# Fitting a nanobody to an acidic helix and its neighboring strand

How does one binder satisfy both charged and greasy surfaces? On this baseplate J/gp47 family protein from Pseudomonas, a helix bearing Asp83, Glu84 and Glu87 lies near a strand and loop offering Phe108, Val109 and Pro111. Carboxylates need water or polar partners, while hydrophobic side chains prefer to be covered.

Target: QVVNPDGWLTQPGADSEPDSQLRLRVRNQFSAVNQYHTDAVYRAMISGFQGVRPDGVYFEHGAPRGPGSANAFVLFDAGVPADEYLEQINAYIRDQGNHGHGDDLQVFVMPETLHQVRVEIWPRANLSIEQRAELKTQVEQFIRAAFRESTASDYQPTLTYPQSRFSFSRLAEELHEQFPRLESLHFDNTDILSQLNIPRLQ

Starting nanobody: EVQLVESGGGLVQAGGSLGLSCSASGLTYRPYQMGWYRQAPGKQREFVARIFLIGSTNYADTVKGRFTISRDNAKNTVYLQMNSLKPEDTAVYYCSSINRYGEDYWGQGTLVTVSS

All structures and outcomes here are computed predictions, not measurements. Numbering runs sequentially along each chain, without an antibody scheme. Each step mutates the template, meaning the best nanobody so far.

## Step 1: Positions 53 and 100

Phenylalanine goes in place of Leu53, which rests on target Asp83, and asparagine in place of Arg100, which salt-bridges Asp83 and contacts target Val80 and Val109. Predicted affinity decreases sharply. Phe53 only grazes Asp83. Asn100 hydrogen-bonds to it, meets target Leu86 and keeps a backbone hydrogen bond to Val109, but the missing charge pair is probably costly.

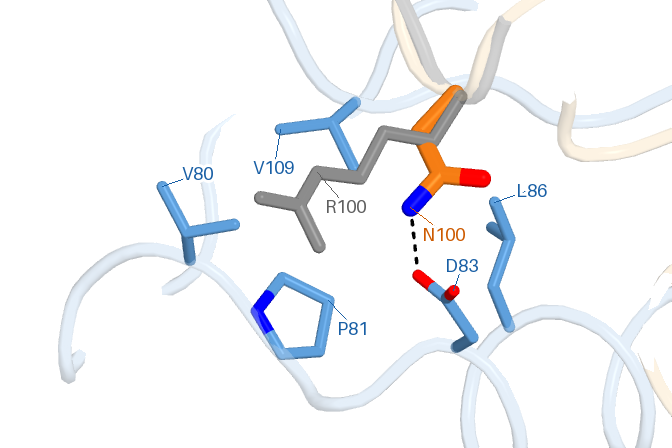
Asparagine (new, orange) replaces Arg100 (old, gray) near target Val80, Asp83, Leu86 and Val109 (blue). Throughout, dashed lines are the polar contacts of just the one model drawn; the text goes by what most predictions agree on, which may be fewer bonds.

## Step 2: Positions 56 and 101

Tyrosine replaces Ser56, which brushes target Glu87 and Arg94, and isoleucine replaces Tyr101, which lies against target Val109 and Pro111. The calculation strongly disfavors the pair. Ile101 keeps both partners, while Tyr56 meets Arg94 and binder Phe52 loses it. The new ring may displace a useful contact, or isoleucine may cover the loop less well.

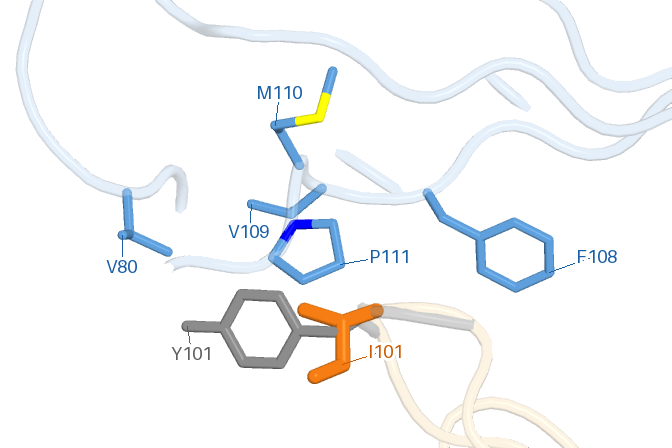
Isoleucine replaces Tyr101 beside target Val109, Met110 and Pro111.

## Step 3: Positions 54 and 101

This step puts histidine in place of Ile54, which leans on target Glu87, and tryptophan in place of Tyr101, over target Val109 and Pro111. The variant comes out behind in the prediction. Both keep their partners, and binder Arg100 adds a hydrogen bond to the backbone of target Pro81, so the contacts leave the loss unexplained.

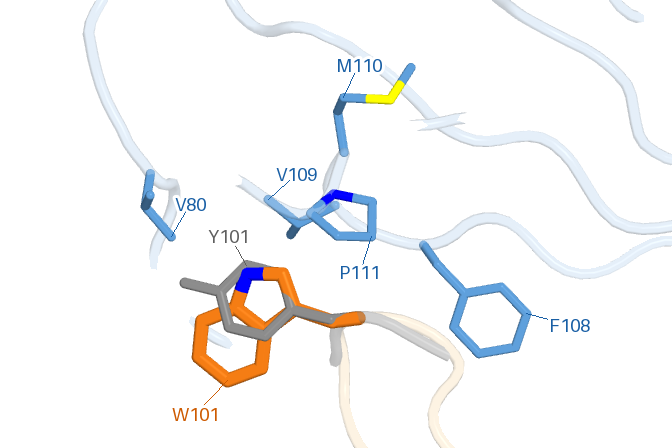
Tryptophan replaces Tyr101 near target Val109 and Pro111.

## Step 4: Positions 99 and 101

Asn99, at the edge of target Phe108, becomes tyrosine, and Tyr101, on target Val109 and Pro111, becomes glutamate. The predicted loss is large, and no reliable binding pose emerges. A carboxylate plausibly suits that nonpolar patch poorly, though bulk at 99 could also matter.

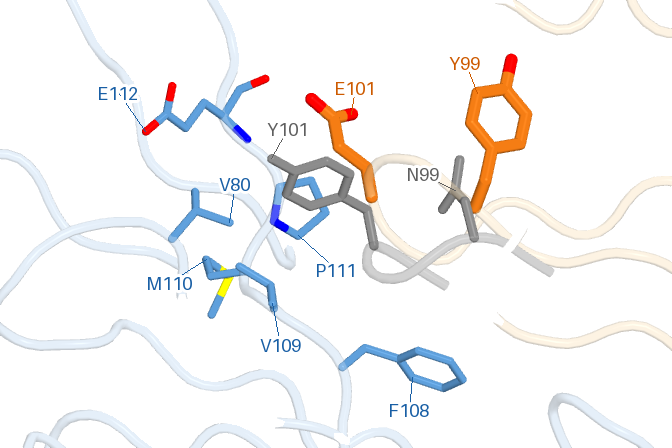
Glu101 and Tyr99 are overlaid on the template's pose near target Phe108, Val109 and Pro111.

## Step 5: Positions 50 and 100

Glutamine replaces Arg50, which pairs with target Asp104 but sits near the like charge of target Arg65. Tyrosine replaces Arg100, the partner of target Asp83. The result is far inferior by the score, with its placement uncertain. Removing two salt bridges likely outweighs any relief from repulsion.

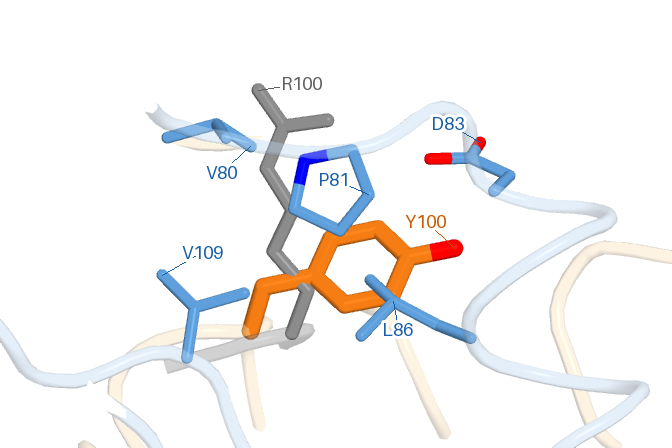
Tyrosine replaces Arg100 near target Val80, Asp83 and Val109.

## Step 6: Positions 32 and 99

Phenylalanine goes in place of Tyr32, which contacts target Leu86 and hydrogen-bonds to target Glu87 and Asn90. Arginine replaces Asn99, beside target Phe108. Predicted affinity falls steeply, and the complex cannot be modelled confidently. Phenylalanine lacks the hydroxyl, but a long, charged residue at 99 could equally be responsible.

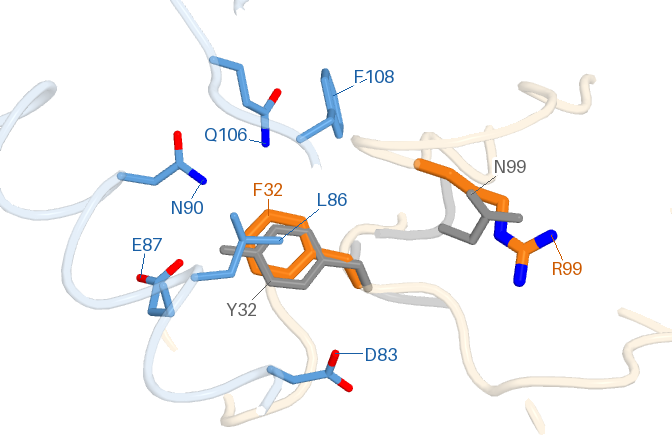
Phe32 and Arg99 are overlaid on the template's pose near target Leu86, Glu87, Asn90 and Phe108.

## Step 7: Positions 58 and 101

Histidine replaces Asn58, which skims target Arg94, and phenylalanine replaces Tyr101, on target Val109 and Pro111. The calculation disfavors this variant. Both positions retain their contacts, and binder Arg100 again bonds to target Pro81. Tyrosine's hydroxyl may help, but the contacts reveal no clear cause.

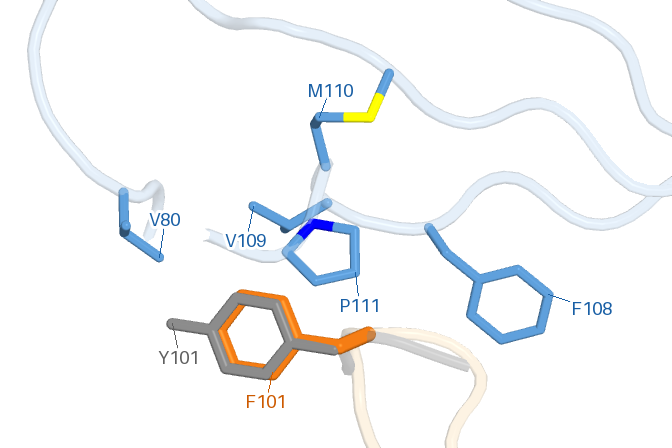
Phenylalanine replaces Tyr101 beside target Val109 and Pro111.

## Step 8: Positions 33 and 99

Gln33, hydrogen-bonded to target Gln106, becomes methionine, and Asn99, near target Phe108, becomes aspartate. The outcome is a predicted loss. Met33 lies against Gln106 and Phe108, while Asp99 remains peripheral. Extra packing may not repay placing a negative charge beside a hydrophobic ring.

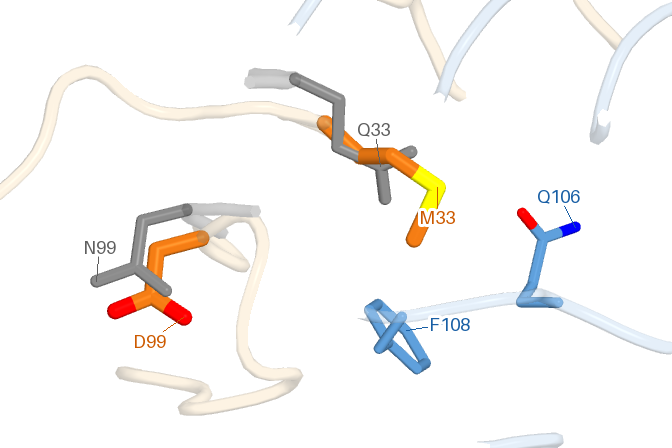
Met33 and Asp99 replace glutamine and asparagine near target Gln106 and Phe108.

## Step 9: Positions 30 and 102

Alanine goes in place of Arg30, which salt-bridges target Asp83, and glutamate in place of Gly102, which grazes target Phe108. The pair falls far behind in the prediction, without a dependable pose. Either losing the charge pair or crowding Phe108 with a carboxylate could explain it.

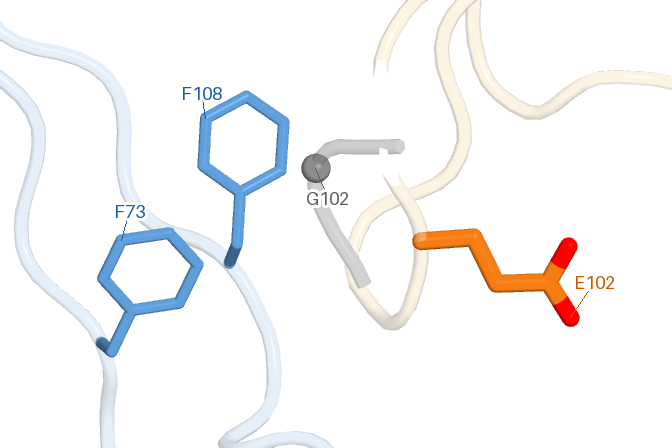
Glutamate in place of Gly102 is overlaid on the template's pose near target Phe73 and Phe108.

## Step 10: Positions 53 and 98

Alanine replaces Leu53, against target Asp83, and valine replaces Ile98, against target Phe108. Predicted affinity decreases. Val98 still reaches Phe108, but Ala53 makes no lasting contact. The shorter side chains probably fill the interface less completely.

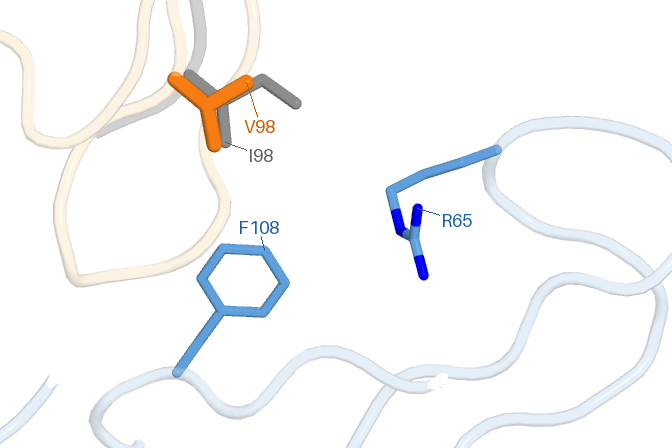
Valine replaces Ile98 near target Arg65 and Phe108.

## Step 11: Positions 52 and 104

Tyrosine goes in place of Phe52, which rests on target Arg94, and glutamate in place of the binder's own Asp104, which has no consistent target contact. The calculation favors the pair, and it becomes the template. Tyr52 stays on Arg94, Glu104 stays clear, and binder Arg50 loses its salt bridge to target Asp104. A more polar ring may suit the arginine, but the contacts do not explain the gain.

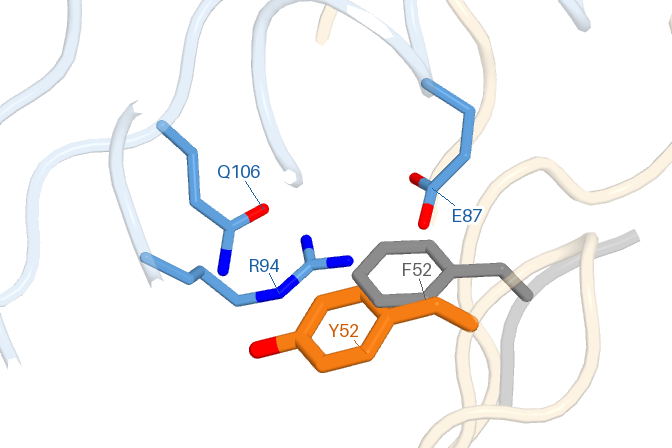
Tyrosine replaces Phe52 near target Glu87, Arg94 and Gln106.

## Step 12: Positions 33 and 54

Isoleucine replaces Gln33, the hydrogen-bond partner of target Gln106, and leucine replaces Ile54, on target Glu87. The result is a predicted gain, and both mutations join the template. Ile33 packs against Gln106 and Leu54 against Glu87. Binder Leu53 now reaches target Glu84, and Arg100 nestles against target Asp83, suggesting a closer fit along the helix.

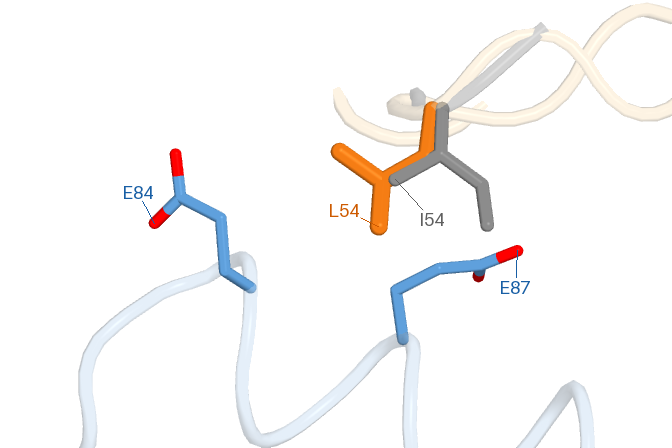
Leucine replaces Ile54 beside target Glu84 and Glu87.

## Step 13: Positions 33 and 101

Ile33, on target Gln106, becomes tyrosine. Tyr101, now spanning target Val109, Met110 and Pro111, becomes proline. The variant is heavily disfavored by the calculation and finds no convincing pose. Proline may distort the loop that holds binder Arg100, or tyrosine may be too bulky at 33.

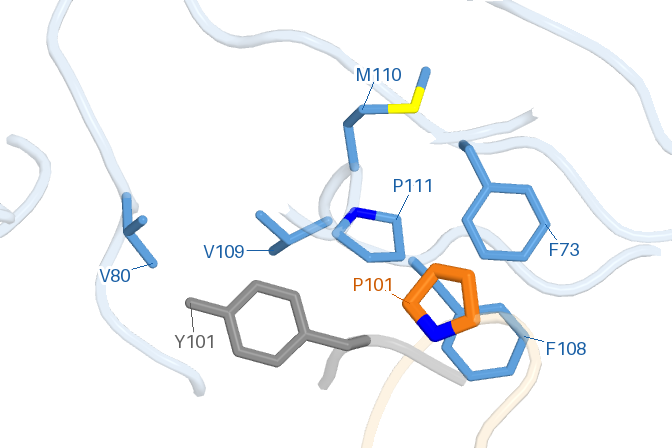
Proline in place of Tyr101 is overlaid on the template's pose near target Val109, Met110 and Pro111.

## Step 14: Positions 54 and 56

Histidine replaces Leu54, on target Glu87, and tyrosine replaces Ser56, which brushes target Glu87 and Arg94. This design is inferior by the score. His54 touches target Glu84 and Glu87, and Tyr56 meets Arg94. However, binder Leu53 loses Glu84 and Tyr32 loses its bond to the Glu87 backbone, so the rings may nudge the nanobody out of position.

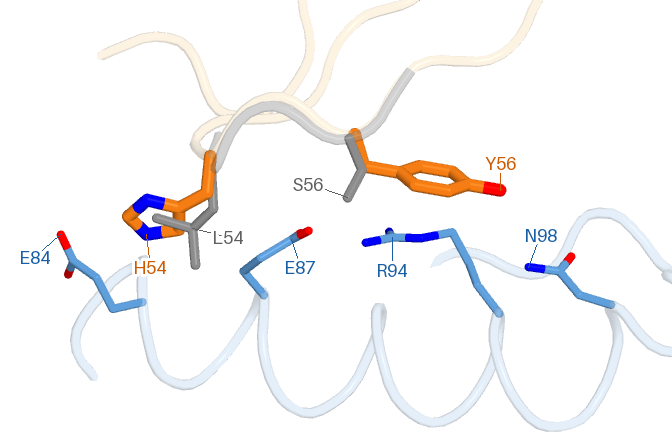
His54 and Tyr56 replace leucine and serine near target Glu84, Glu87 and Arg94.

## Step 15: Positions 30 and 32

Lysine goes in place of Arg30, now salt-bridged to target Asp83 and Glu84, and threonine in place of Tyr32, which contacts target Leu86, Glu87 and Asn90. Predicted affinity is essentially unchanged, and the template stays. Lys30 pairs only with Glu84, Thr32 makes just glancing contacts, and binder Leu53 picks up Glu87. Apparently tyrosine's hydrogen bonds are dispensable in this setting.

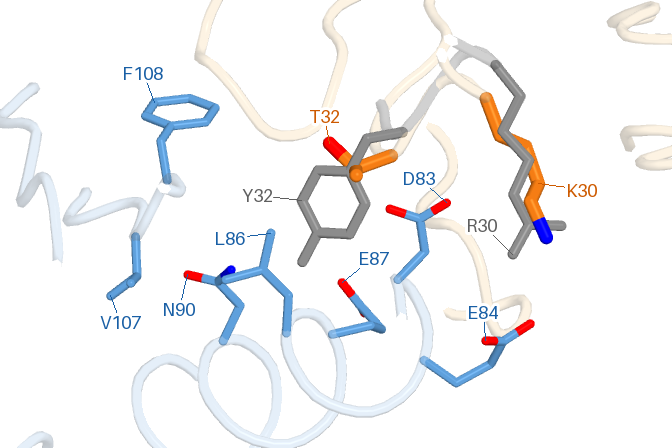
Thr32 and Lys30 replace tyrosine and arginine near target Asp83, Glu84, Leu86 and Glu87.

## What this target wants

The best design comes from step 12 and carries Ile33, Tyr52, Leu54 and Glu104. It is far superior to the start by the score, with a confidently modelled interface.

Final nanobody: EVQLVESGGGLVQAGGSLGLSCSASGLTYRPYIMGWYRQAPGKQREFVARIYLLGSTNYADTVKGRFTISRDNAKNTVYLQMNSLKPEDTAVYYCSSINRYGEEYWGQGTLVTVSS

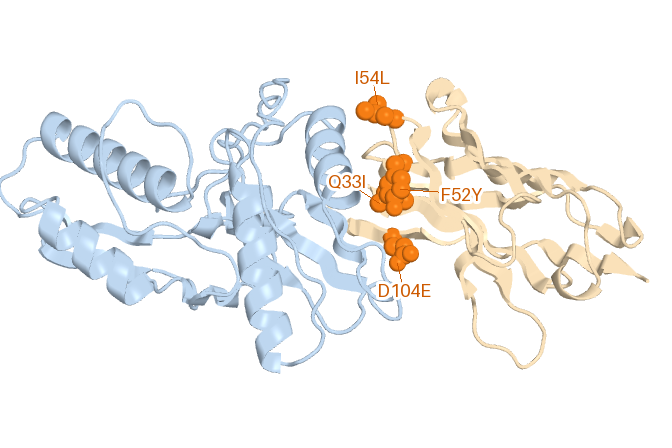
The final complex shows the target in pale blue, the binder in pale orange and the mutated side chains as orange spheres.

Mutations came in pairs, so individual preferences are inferences. Against the target's acidic helix, the predictions favor arginine at binder position 100, a positive charge at 30, and leucines at 53 and 54. Tyr32 also engages the helix, although threonine is tolerated alongside Lys30.

Elsewhere they favor tyrosine at 52 against target Arg94, isoleucines at 33 and 98 against target Gln106 and Phe108, and tyrosine at 101 over target Val109 to Pro111. Every replacement of Tyr101 accompanies a predicted loss, milder with aromatic rings.

The predictions argue against removing positive charge near target Asp83, adding carboxylates around the hydrophobic patch, replacing binder Asn99 with charged or bulky residues, and placing rings at 54 or 56.